# Swapping side chains on a nanobody against a hemerythrin-like protein

The target was a hemerythrin-like domain-containing protein from Actinomycetes.

Target sequence, possibly a single domain: MTEGQRIVAWGDELIKLHDGFRRDLAGLRSSRAGAMDLRTHCLTFCDALHAHHEGEDNALFPHLGTEHPELAETLSRLRSEHRVVARLMERIRQLLDHDGTAIGEELDRLATELEAHLDYEEEQLVPILNKMLTLPEEV

Starting nanobody, numbered sequentially along the chain: QVQLVESGGGLVQAGGSLRLSCAASGSLSSALVVGWYRQAPGKQRELVAAILGWMGTYYADSVKGRFTLSRDNAKNTVYLQMNSLKPEDTAVYYCNVQSGKSYWGQGTQVTVSS

A model of the two together, with the target as the first chain:
């Protein structure tokens, strides 16, 4: 039986994933690509972000709620923020289906909401995630 | 209670390939983590690769590009394809599933000779 050792700092890995979303969204907002290129990149981004939030809502947050009951209010807020982001992404999908008119304004709204959401999640969860999957004293 | 049975280990020459399998007695589709750890003699257990529902697939830097993690949900089985094996990959490989509790297989030995 192995004595505990830190194997992966999952909070730090979450930050790396989130920084990818930050960079991708910034790229979409500054893009001058044609509508077809923009559509593909936007839908790819939205699908990846949706999958990430689905995994949090369905697997990570239930686990955290069980292990850390004191996080109930925080997790409830994070789930609510996921719904706000999902509604913004749905509006973007609808605009793309109508040749992308006014998509820049919706991308700006998504960026505002997403950046605030990612900052809050990292502040609240990264210290806990950095201890998750680490078994320093377990055996 | 989830039971995990690893298979596919063995002796292989450097540069060779092996495919590890981990059969689970229950569904893997909602697990927090499904992955592989390894422990070399005299060293501590380290994460090799994992599927995390909230992050996608993670690979340790030492195996990135050489190992591929996949799963077959219909068979409740996860696979680790190990290519371009090196002597430093020699270890006991453990399947791990985290779903409420953490479950471990009994391990399968991989030995890479020079």

Every structure and binding outcome here came from computation, and none was measured.

1. Relative to the starting design, W54L with Y58I was predicted to strongly disfavor complex formation. In the binder's CDR2, Trp54 had rested against the target's Trp10, Leu14, Gly55, Glu56, Leu60 and Leu129, while Tyr58 had touched Val8, Trp10 and Glu13. With both rings replaced, the mutant could not be placed reliably on the target, so there were no new contacts to compare. The starting design remained the parent.

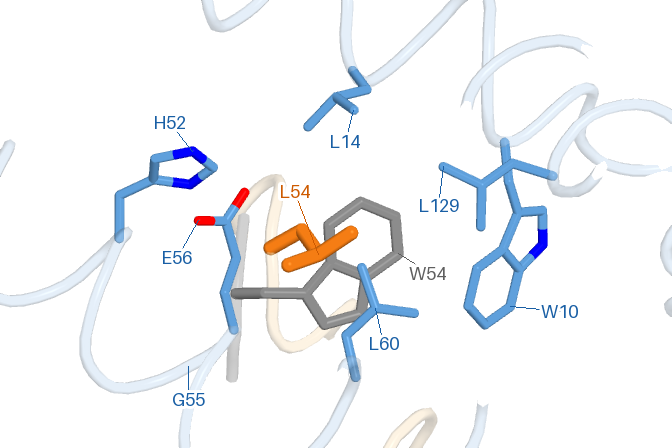
W54L near target Trp10, Leu14 and Leu60, with the old side chain gray, the new one orange and target residues blue. Each close-up shows one of several predicted models, with close polar atoms joined by dashes; some don't hold up in repeat predictions, and the text doesn't count them.

2. With W54G, the predicted association improved. Glycine has no side chain, and the tryptophan's broad contact shrank to a graze of the target's Ala51, His52 and Gly55. The binder shifted, bringing its Ala50 onto target Trp10 and taking its Met55 off Glu13. Lost packing would hardly explain a gain, but removing the bulky ring may have let CDR2 settle into a better position. This mutant became the parent.

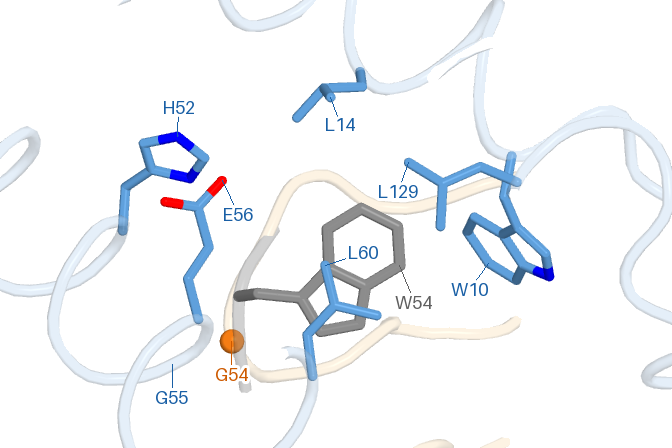
W54G with target Trp10, His52, Gly55 and Leu60.

3. My read on L32E with A50L was a probable loss in predicted affinity. In CDR1, Leu32 had packed against the target's Leu60 and His63, whereas glutamate kept only His63, adding a hydrogen bond to it. Binder Leu50 touched target Trp10, as alanine had. The binder also gained contacts from Met55 to Trp10 and from the Gly54 backbone to His52. Giving up Leu60 may have outweighed these, though the swaps could not be judged separately. Neither was kept.

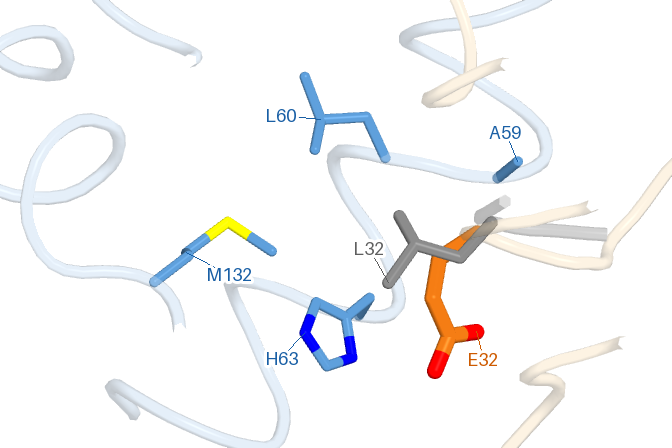
L32E with target Ala59, Leu60, His63 and Met132.

4. The modelled effect of G54L with Y58F was a large drop in target engagement. Binder Leu54 pressed on target Gly55, Phe58 kept the tyrosine's contacts with Val8 and Trp10, and the framework's Leu47 reached Leu135. Since position 58 changed so little, I suspected that leucine crowded the target helix at Gly55, but this pair could not establish that. The parent stayed.

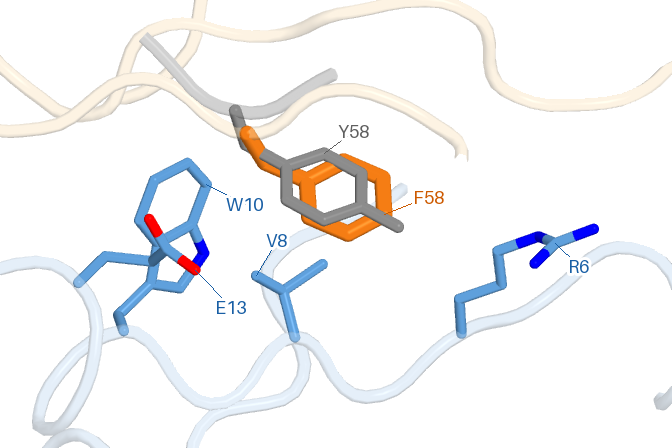
Y58F with target Arg6, Val8, Trp10 and Glu13.

5. The Y58H mutant had a predicted affinity similar to the parent's. Histidine still lay against the target's Val8 and Trp10, and also reached Glu13. Elsewhere, the binder's Gly54 backbone hydrogen-bonded to target His52, while its Arg45 lost touch with Val139. A smaller, more polar ring apparently covered this patch well enough, but the swap was not carried forward.

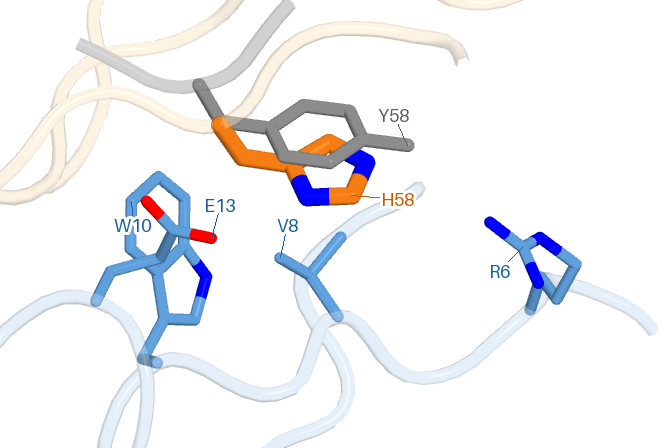
Y58H with target Val8, Trp10 and Glu13.

6. The short version for M55I was likely no change in predicted binding. The binder's Met55 had packed only against target Leu14, while the branched isoleucine touched Glu13, Leu14, Glu56 and Leu60. The backbone hydrogen bond from binder Gly54 to target His52 appeared here too. The wider contact brought no clear benefit, for reasons the structure did not reveal, and methionine stayed.

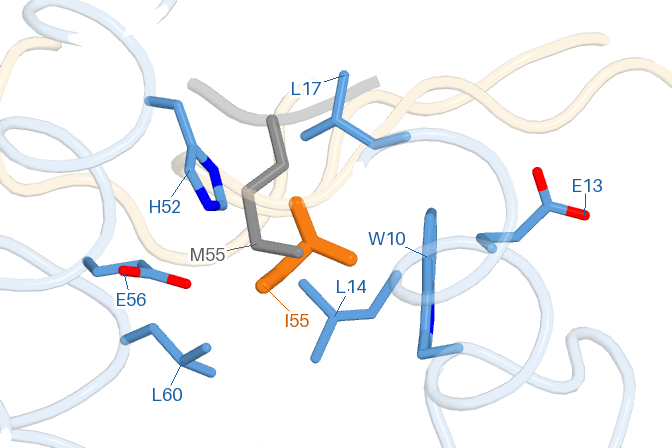
M55I with target Glu13, Leu14, Glu56 and Leu60.

7. Relative to the parent, A50L with M55V was predicted to favor complex formation. Binder Leu50 kept alanine's contact with target Trp10, and Val55 extended methionine's Leu14 contact to Trp10, Glu13 and Leu60. The Gly54 backbone again bonded to target His52. Two aliphatic side chains against an indole ring and nearby leucines plausibly made a snug hydrophobic cluster, although neither swap could take the credit alone. Both went into the new parent.

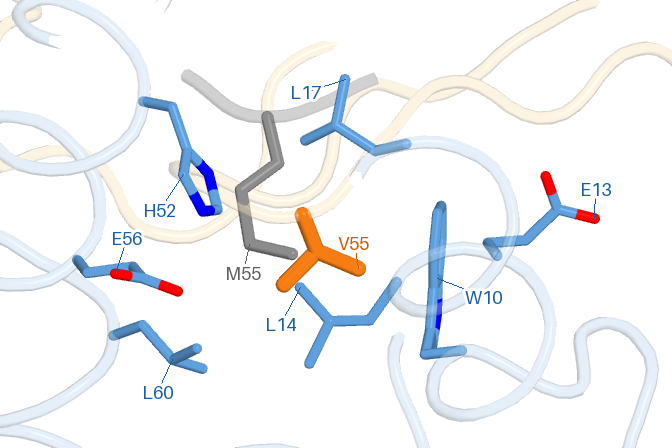
M55V with target Trp10, Glu13, Leu14 and Leu60.

8. With L32E and S102N, the modelled association deteriorated. Binder Leu32 had sat against the target's Leu60, His63 and Met132, and Ser102 in CDR3 had brushed Pro136. Neither replacement held a lasting contact. The binder moved, so that its Ser30 hydrogen-bonded to the backbone of target Asn58 and its Leu52 met Leu60. Those additions apparently did not make up for the lost packing, and both swaps were dropped.

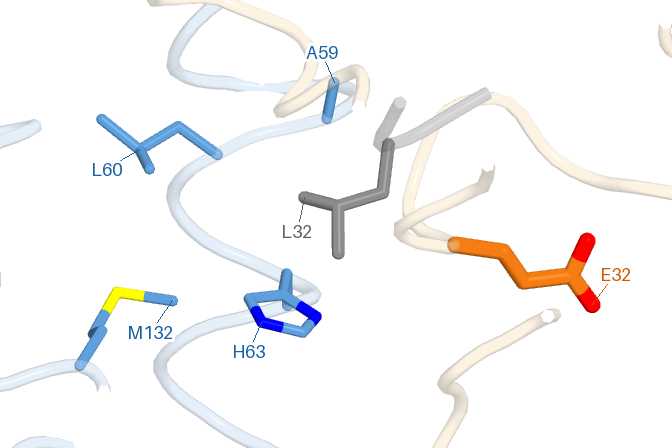
L32E with target Leu60, His63 and Met132.

9. For A31I with G53Y, I read the prediction as probably no real difference in affinity. Binder Ile31 only skimmed target Ala59, like the alanine before it. Tyr53 packed against Ala59, whereas glycine had lightly touched Gly55 and Leu60. The binder's Leu32, Leu50 and Asn96 picked up Ala59, Leu135 and Pro136, respectively. There seemed to be room for bulk near Ala59 but little reward for it, so the parent was unchanged.

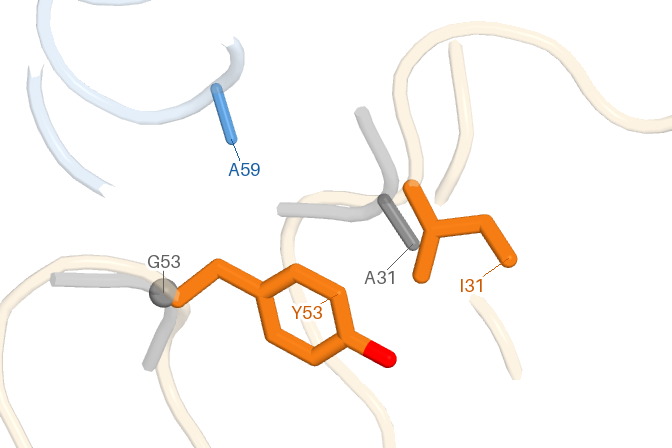
G53Y and A31I with target Ala59.

10. Y58F with Q98V reduced the computed target engagement. Binder Phe58 preserved the packing on target Val8 and Trp10. In CDR3, Gln98 had hydrogen-bonded to the backbone of target Thr134, which a valine side chain cannot do. Val98 leaned on Pro136 instead, and binder Trp104 lost its own contact with that proline. The missing hydrogen bond was a plausible cause, though the missing tyrosine hydroxyl could not be excluded. Neither swap was kept.

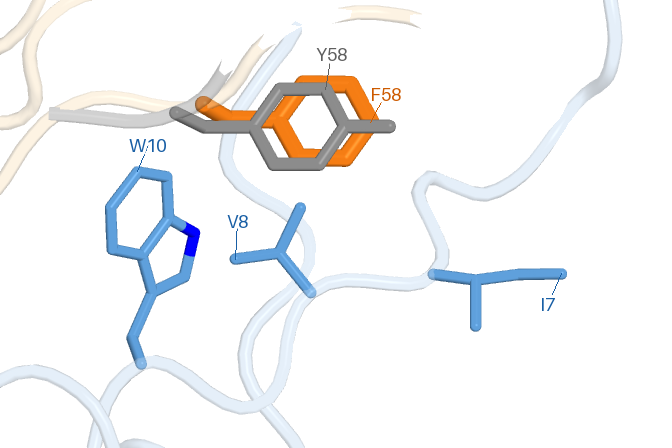
Y58F with target Ile7, Val8 and Trp10.

11. The mutant carrying L32Y and Q98V had lower predicted affinity than the parent. Binder Tyr32 hydrogen-bonded to target His63 and packed against it and Ala59, but gave up leucine's contacts with Leu60 and Met132. Val98 lost the bond to Thr134 and found no stable partner. As the binder shifted, its Leu52 reached target Leu60. This second setback involving Val98 suggested that the glutamine mattered, and the parent stayed.

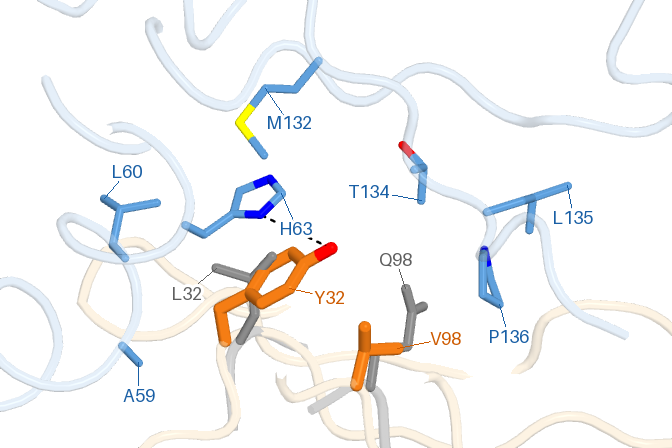
L32Y and Q98V with target Ala59, His63, Thr134 and Pro136.

12. In short, L32E with G53A likely meant better binding, as modelled. Binder Glu32 traded leucine's Leu60 and Met132 contacts for a hydrogen bond to target His63, against which it still packed. Ala53 settled onto target Gly55, which glycine had only grazed, and binder Leu52 took over Leu60. L32E had appeared in two weaker mutants, so its value seemed to depend on its surroundings. Perhaps the bond to His63 paid off when CDR2 fitted closely and covered Leu60. Both swaps were carried forward.

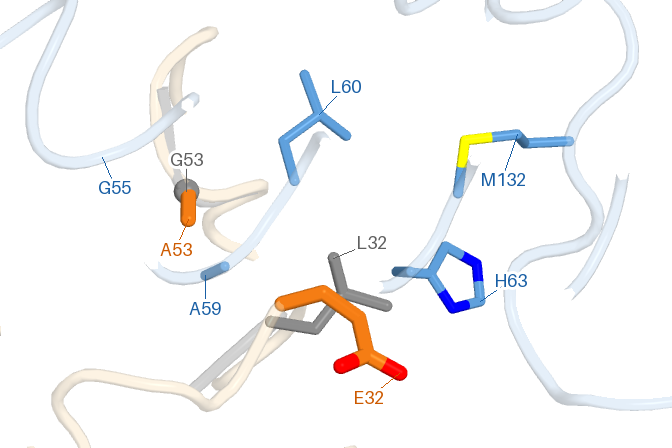
L32E and G53A with target Gly55, Leu60, His63 and Met132.

13. Against this parent, A53V with Q98R was predicted to strongly disfavor complex formation. Binder Val53 added target Ala59 to alanine's Gly55 contact. Arg98 kept the bond to the Thr134 backbone, added one to the Leu133 backbone and packed against Pro136, while binder Val55 touched Leu60. These richer contacts did not explain the loss. Branching close to the helix or the new positive charge might have been costly, and neither swap was kept.

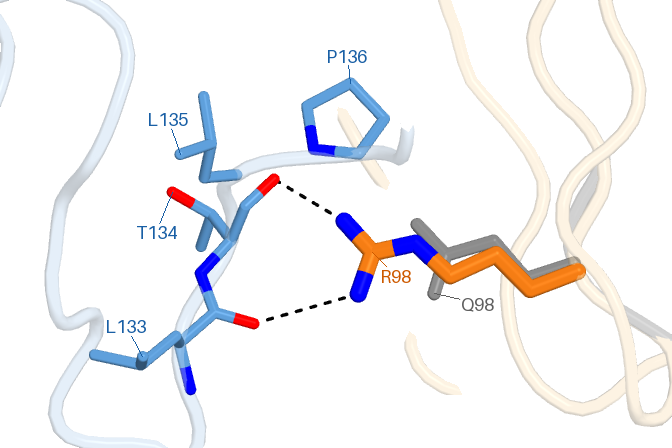
Q98R with target Leu133, Thr134, Leu135 and Pro136.

14. With G54E and Y58V, the predicted association deteriorated sharply. Binder Glu54 retained glycine's backbone hydrogen bond to target His52 and added packing on His52 and Gly55. Val58 still touched Val8 and Trp10, though without a ring. Placing a carboxylate near the target's Glu56 may have been unfavorable, but the swap at 58 could also have contributed. The parent stood.

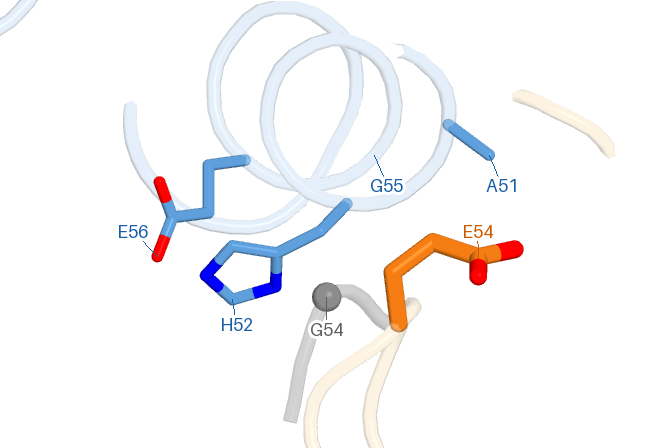
G54E with target Ala51, His52, Gly55 and Glu56.

15. My read on G54D was a large loss in predicted affinity. Binder Gly54 had hydrogen-bonded through its backbone to target His52, but with aspartate no dependable bound arrangement emerged. This lone swap showed that position 54 was sensitive in its own right. The target's nearby Glu54, Glu56 and Asp57 could have repelled the acid, while the results with leucine and tryptophan suggested that space was tight too. Glycine stayed.

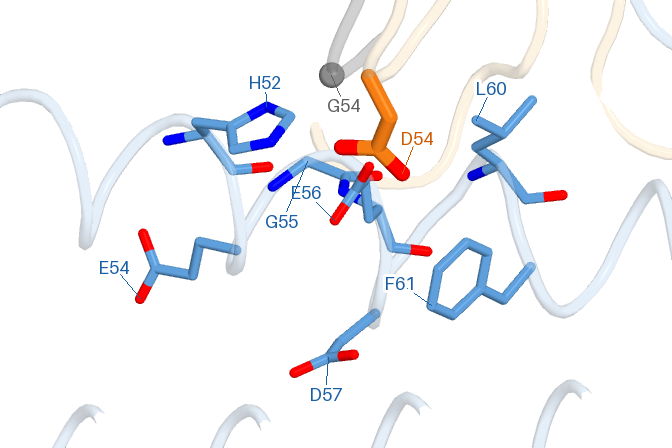
G54D laid onto the parent's pose, with target His52, Glu54, Glu56 and Asp57.

16. Y58R left the modelled target engagement comparable to the parent's. Binder Arg58 packed against target Val8 and Trp10 just as tyrosine had. Its long stem and flat guanidinium group could plausibly stand in for a ring, which fitted the earlier tolerance of histidine. The swap was not adopted.

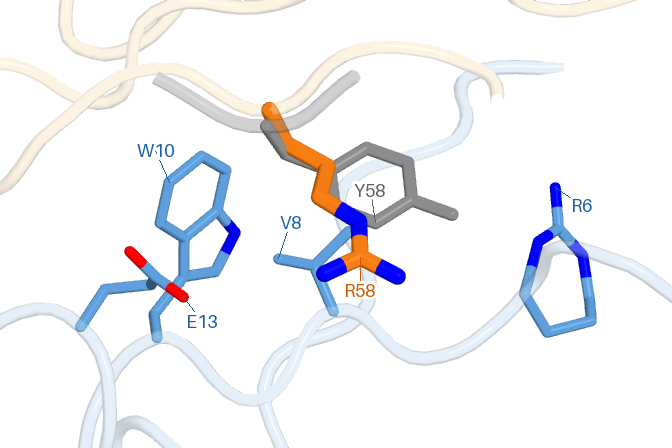
Y58R with target Arg6, Val8, Trp10 and Glu13.

The best design overall was mutant 12, which carried L32E, A50L, G53A, W54G and M55V. It was predicted to bind far better than the starting nanobody, with a confidently modelled interface.

Final sequence: QVQLVESGGGLVQAGGSLRLSCAASGSLSSAEVVGWYRQAPGKQRELVALILAGVGTYYADSVKGRFTLSRDNAKNTVYLQMNSLKPEDTAVYYCNVQSGKSYWGQGTQVTVSS

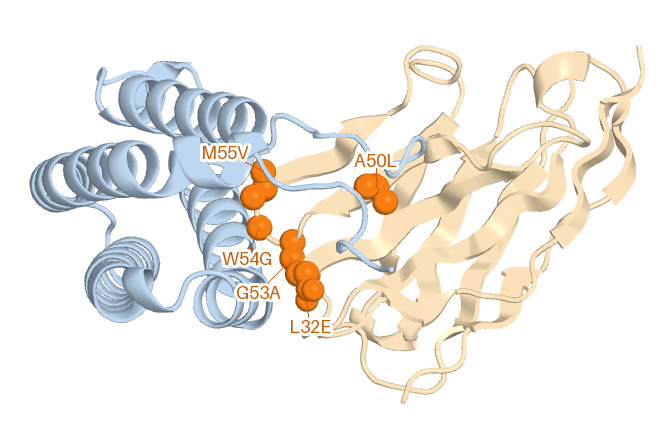
The final complex, with the target pale blue, the binder pale orange and side chains that differ from the start as orange spheres.

The predictions favored a binder whose CDR2 covered the target's Trp10 with hydrophobic side chains. Leu50, Leu52 and Val55 all met that ring, and between them reached Leu14, Leu60, Met132 and Thr134. Binder position 58 packed on Val8 and Trp10, and did about equally well with tyrosine, histidine or arginine. Beside the target's His52 and Gly55, the favored residues were small: alanine at 53 and, most clearly, glycine at 54, whose backbone bonded to His52.

Around that core, the binder's framework Tyr37 packed on target Leu135, and Gln98 hydrogen-bonded to the Thr134 backbone. Glu32 bonded to target His63, but came out ahead only alongside Ala53. The predictions argued against bulk or negative charge at binder position 54. More tentatively, since these swaps came in pairs, they argued against valine at 53, replacing Gln98, and phenylalanine, isoleucine or valine at 58. Extra contacts alone were a poor guide to predicted binding on this target.